# Side-chain changes in a minibinder designed against an RNA polymerase sigma-70 factor

A tryptophan, followed closely in sequence by two arginines, marked one end of the binding site on the target, a DNA-directed RNA polymerase sigma-70 factor. From there the site ran across helices bearing both hydrophobic and charged side chains. The binder had 63 residues, arranged as an N-terminal loop and two helices.

Target sequence: MPQPETAEKILFQYVQQLERGDQQALRKLVLHFSPSLHRFACSMMGNMEEAEEIVSDVFVKLWRQRANLPAVNALKYYLYKSVRNTALNYIKQNNRRSAGHYNWEVTARNAGMPTPEDFLISKEQLVFIRDAIRALPPRCQEIFMLVKEEGLSYAEVADLLDISAATVNVQITIALKKIWKTLDPVLQLPTS

Starting binder sequence: PNDDDLDDDDLKKVVKRNIREALLQDFFDPLLDRDAPYLSDDEYFYYKSKFNTMFNIMKQYLP

Modelled complex:
Amino acid sequence: MPQPETAEKILFQYVQQLERGDQQALRKLVLHFSPSLHRFACSMMGNMEEAEEIVSDVFVKLWRQRANLPAVNALKYYLYKSVRNTALNYIKQNNRRSAGHYNWEVTARNAGMPTPEDFLISKEQLVFIRDAIRALPPRCQEIFMLVKEEGLSYAEVADLLDISAATVNVQITIALKKIWKTLDPVLQLPTS
Amino acid sequence: PNDDDLDDDDLKKVVKRNIREALLQDFFDPLLDRDAPYLSDDEYFYYKSKFNTMFNIMKQYLP
């Protein structure tokens, strides 16, 4: 598993290279962030092609603003904010011209319960944890993923999603309680 | 003129190709799922082999 410090050091190098006009650094940042940003854009748009368009616009903007980049520790938040803002603009424009919109809450149905054999080794415990996260209500899951997987602060998530920090805290608490209820039987299985 | 800058349309094409490459790699690269222990060692090596083959083939067709 890569160390967080090492990953941040690599991103710092890419940001420095990007500031100097190195297009290979832009490529590296696109390769690094696209899966997560595209997934986030999909959660807002419900359409993979529109999500690609949004993410591409965000990186074109990042390139054009390369002389004024945020600090590396704020770059992930900046990119997520840019995706959200671009997606919202896209929704506003498409709402006036197009009728079809995804209801992303329908896609948040549970993936199915892991079997007991999935709990017997650490690999299957991680799969069970991931399935428990996917079983969260869609908004709760989004907030949890941004805080716990992507490492954004409560304030950053609150600003990104245009909600209060108190709401983020409540949703994280709900998510942890729901995940705990799912995992408690698994983690307390008789081992001795 | 800006000798090092692509116009936005050309830059966007390059970025979209890189996004598609990243999504293809994420879909086929079991290394992005290293923390997903549902892959046995045999499955890991199998998908890694298939990933390398398919990834190299499909890169040739990215615009």

All structures and effects on binding were computed rather than measured, and may be mistaken. Each candidate was made from, and compared with, the best design so far, called the reference. All changes were in the binder.

## The N-terminal loop

The first candidate carried D3F, and its predicted effect was positive. The aspartate had made no lasting contact, whereas the phenylalanine lay against target Q23, L26 and W63, with backbone hydrogen bonds to Q23 and R64. The aromatic ring probably helped by covering the nonpolar leucine and tryptophan. The binder also shifted: its P1 hydrogen-bonded to target Q23, its D4 engaged target W63 and R66, and its K59 was no longer near the like-charged target R27. This candidate became the reference.

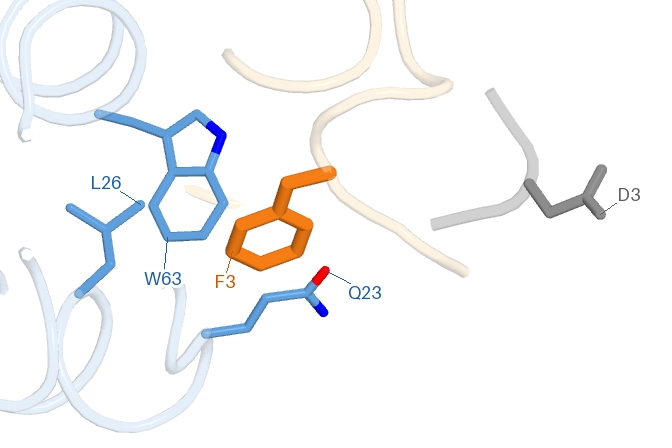
D3F beside target Q23, L26 and W63, with the old side chain in gray superposed on the new pose, the new one in orange and target residues in blue. The close-ups each come from a single predicted structure, whose polar contacts are dashed; only those that persist from model to model count as bonds in the text.

## Along the helices

For N18F+K50V, the predicted effect was neutral, and neither change was kept. In the binder's first helix, F18 stayed against target R27 and V30 but lacked the asparagine's hydrogen bond to R27. In the second helix, K50 had had no stable partner, and valine only grazed target I129, I133 and F144 in a shifted pose.

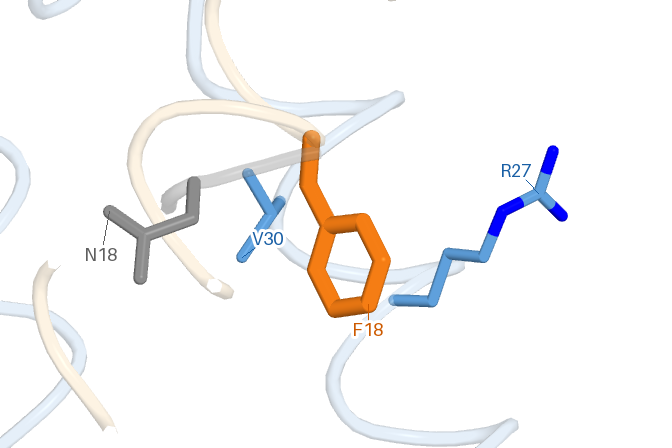
N18F with target R27 and V30, the old binder superposed on the new pose.

L24K+D26F had a negative predicted effect and was dropped. Neither leucine nor lysine at binder position 24 held a consistent contact. Nearby in the first helix, F26 still met target P35 but gave up the aspartate's salt bridge to target R39. That loss was a plausible cause, although the pose moved and the two changes were not tested separately.

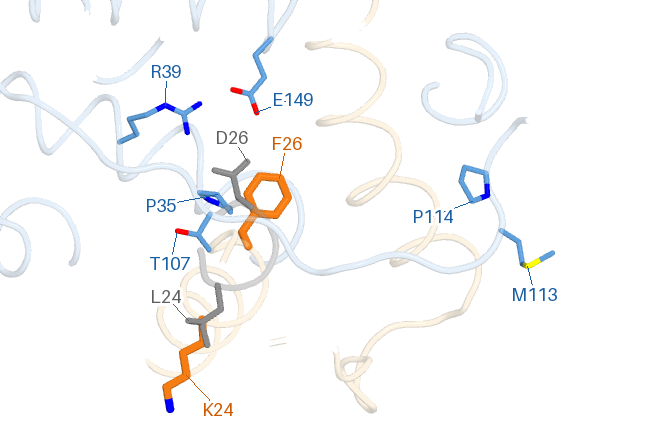
L24K+D26F with target P35, R39, T107, M113, P114 and E149.

With P30R, the predicted effect was positive, and the change was carried forward. The contacts did not explain this: the proline had no regular partner, and in the shifted pose the arginine sat close to target R39, another positive charge. Position 30 lay within the binder's first helix, so the benefit may have come from removing a proline, which interrupts helical hydrogen bonding.

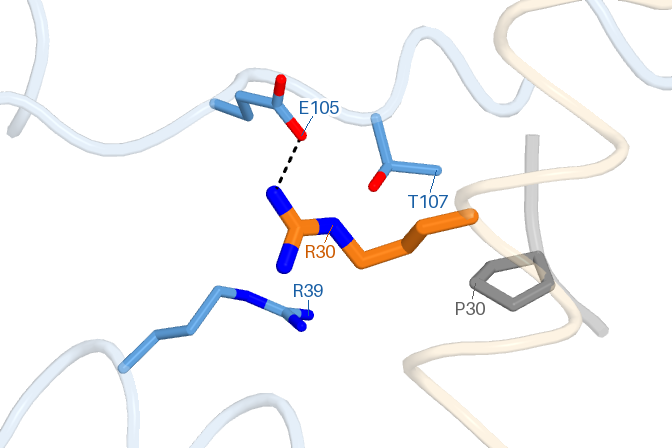
P30R with target R39, E105 and T107, the old binder overlaid on the new pose.

L11F left predicted binding about where it was, and the leucine stayed. Near the start of the first helix, binder L11 had rested on target V60 and W63, and phenylalanine additionally reached L26 and R64. As the binder moved, however, its F3 lost a backbone hydrogen bond to target R64 and its D8 left target V60, perhaps offsetting the wider coverage.

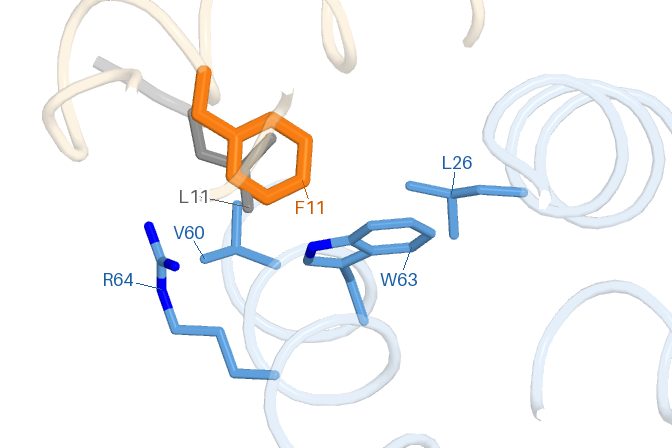
L11F among target L26, V60, W63 and R64.

The predicted effect of N18G was neutral, so the reference stood. Glycine lost the asparagine's hydrogen bond and contact with target R27 and only brushed V30. The salt bridge from binder E21 to target R27 also disappeared. Together with the candidate containing N18F, this suggested that bonds to R27 contributed little.

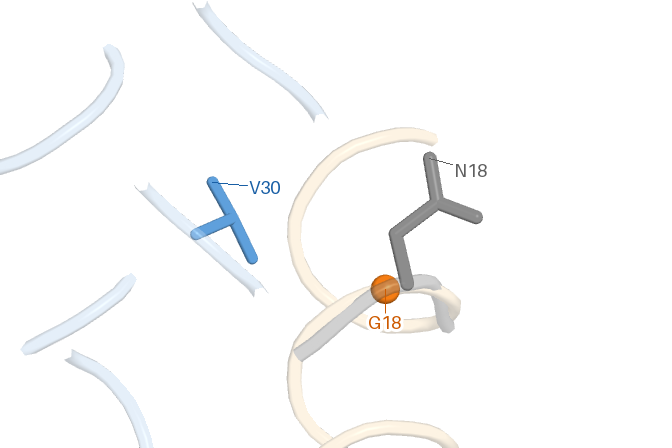
N18G with target V30, the old binder superposed on the new pose.

R20K made no appreciable difference to predicted binding and was not retained. Midway along the first helix, lysine lay against target E52 and formed a salt bridge with it, just as arginine had. Either long, positively charged side chain appeared to suit this acidic spot.

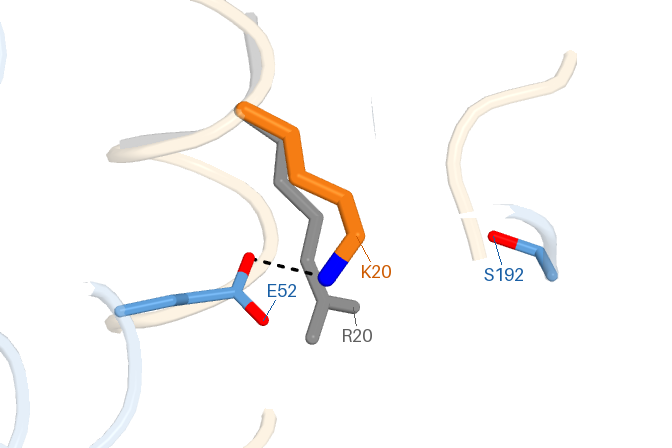
R20K with target E52 and S192, the old binder overlaid on the new pose.

## The first helix and the loop before it

For D4L+I19R, the predicted effect was strongly negative, and the candidate was discarded. In the reference, D4 in the binder's loop hydrogen-bonded to target W63 and formed salt bridges with R64 and R66. Binder I19, in the first helix, nestled against target S34, V55 and S56. The candidate could not be placed reliably on the target, so its contacts were unknown. Leucine could not have supplied the aspartate's polar bonds, and a long, charged arginine probably fitted poorly in the isoleucine's place. Either change, or both, could have been responsible.

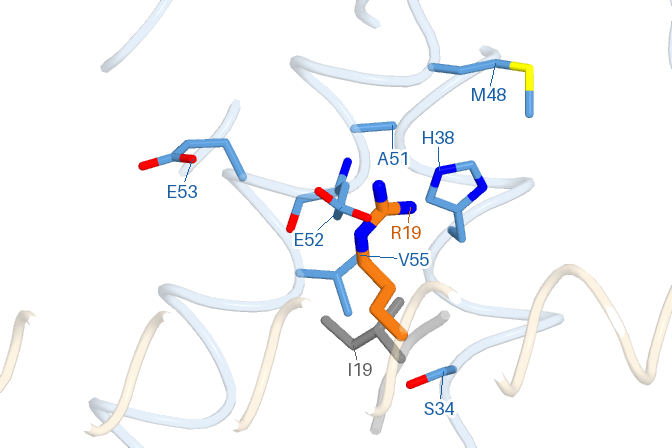
I19R, with the candidate superposed on the earlier pose, beside target S34, H38, M48, A51, E52, E53 and V55.

K12H was neutral in its predicted effect and was not adopted. The lysine, in the first helix, had formed salt bridges with target E53 and D57. Histidine instead hydrogen-bonded to target S56 and D57 while staying against S56 and V60. The new bonds may have compensated for the charge pairs and for contacts lost elsewhere, including that of binder V15 with target F59.

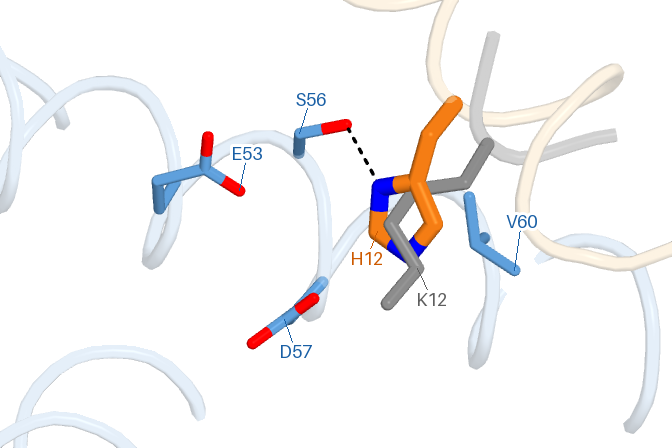
K12H with target E53, S56, D57 and V60.

The candidate with E21Q showed essentially no predicted effect, and the glutamate remained. Glutamine preserved the contact with target L31 but, being uncharged, lost the salt bridge to target R27. As with N18G, this bridge seemed dispensable.

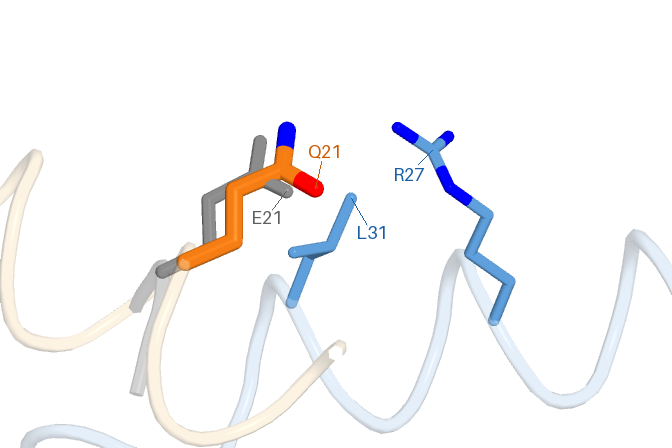
E21Q beside target R27 and L31.

R30K gave a neutral predicted effect, leaving the reference in place. Lysine sat near the positive charge of target R39, as arginine had, and also touched target P116. The earlier gain at this position therefore did not seem to require arginine in particular.

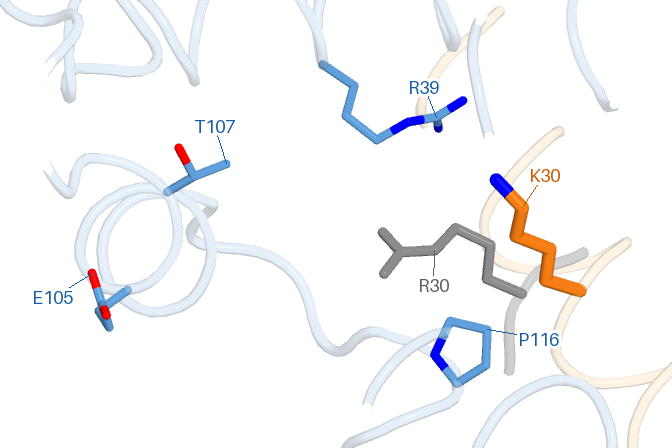
R30K with target R39, E105, T107 and P116.

With K12N+P37W, predicted binding was little altered, and the pair was set aside. Binder N12 gave up the lysine's salt bridges to target E53 and D57, but hydrogen-bonded to S56 and still met V60. At the far end of the first helix, binder P37 had touched target K123, whereas tryptophan lay against target R130 in a shifted pose. Like K12H, this candidate suggested that a polar side chain could serve at position 12 without salt bridges, although P37W might have masked a cost.

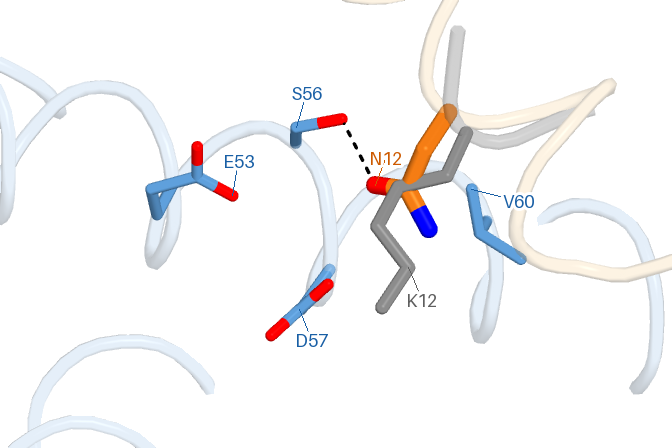
K12N with target E53, S56, D57 and V60.

D8L had a neutral predicted effect and was not kept. At the start of the first helix, the aspartate had touched target V60 and formed a salt bridge with R64, while leucine only skimmed both. Binder F3, D4 and L6 also lost their bonds to target R64. That arginine thus appeared to matter less than its network of bonds implied.

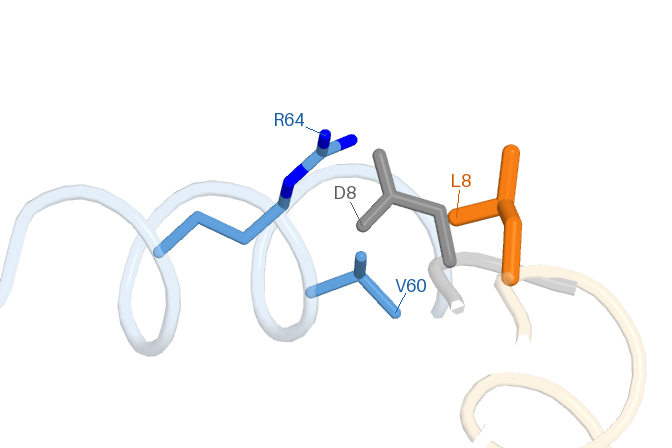
D8L beside target V60 and R64.

## The ends of the first helix

The predicted effect of D7S+D35I was positive, and both changes entered the reference. In the loop just before the helix, binder S7 made only glancing contact with target R64, as D7 had. Near the helix's other end, binder D35 had lacked a stable partner, whereas isoleucine settled against target I121 and L126 as the pose shifted. Matching a branched hydrophobic side chain to this nonpolar patch was the likelier source of the gain, but no candidate isolated it.

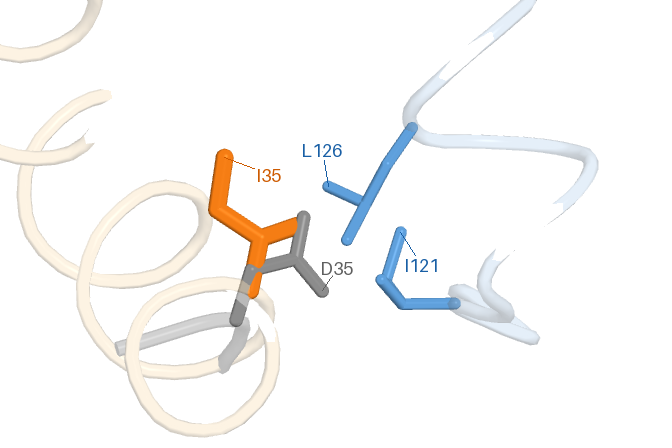
D35I with target I121 and L126, the old binder superposed on the new pose.

For R30L+R34F, the predicted effect was neutral, and both arginines stayed. Binder R30 had lain against target P116 and the like-charged R39, while binder R34 touched target I121 and hydrogen-bonded to the backbone of F119. In the new pose, the leucine met target F144 and K148, and the phenylalanine met target F144, I172 and L176. Binder I35 also exchanged target I121 for L176. This end of the helix seemed to have traded one surface for another of similar value. Tolerance of leucine at position 30 also fitted the idea that the earlier benefit came from losing proline.

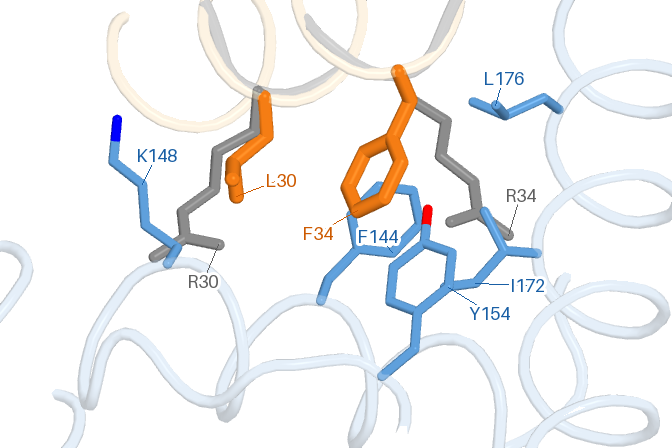
R30L+R34F with target F144, K148, Y154, I172 and L176, the old binder overlaid on the new pose.

## The whole interface

The best design was D3F+D7S+P30R+D35I. Relative to the start, the predicted effect was strongly positive, and the interface was modelled with confidence.

Final binder sequence: PNFDDLSDDDLKKVVKRNIREALLQDFFDRLLDRIAPYLSDDEYFYYKSKFNTMFNIMKQYLP

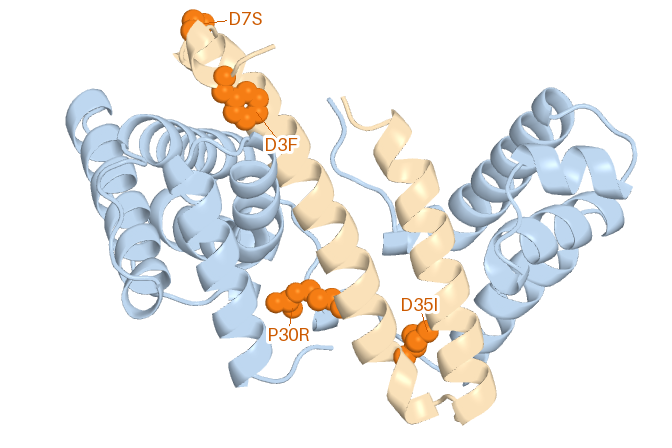
The final complex, with the target in pale blue, the binder in pale orange and the side chains that differ from the start as orange spheres.

The predictions favored hydrophobic contacts at both ends of the binder's first helix: an aromatic side chain at loop position 3, against target L26 and W63, and probably a branched aliphatic one at position 35, against target I121 and L126. Between them, binder L11, V15, I19, A22, L23, F27 and L31 formed a nonpolar face, although most of these were never varied. The second helix added contacts from binder I57 and M58 to target L176 and W180. Position 30 appeared to need a helix-compatible residue more than any particular contact.

Several polar contacts, at binder positions 8, 12, 18 and 21, could be altered at little predicted cost, and either arginine or lysine served at position 20. Extra aromatic bulk at position 11 brought no gain. The predictions favored keeping binder D4 near target W63 and R66, a hydrophobic residue at position 19, and binder D26 opposite target R39, though each of these preferences rested on a paired change. The choices to avoid were proline at position 30, L24K+D26F and, above all, D4L+I19R.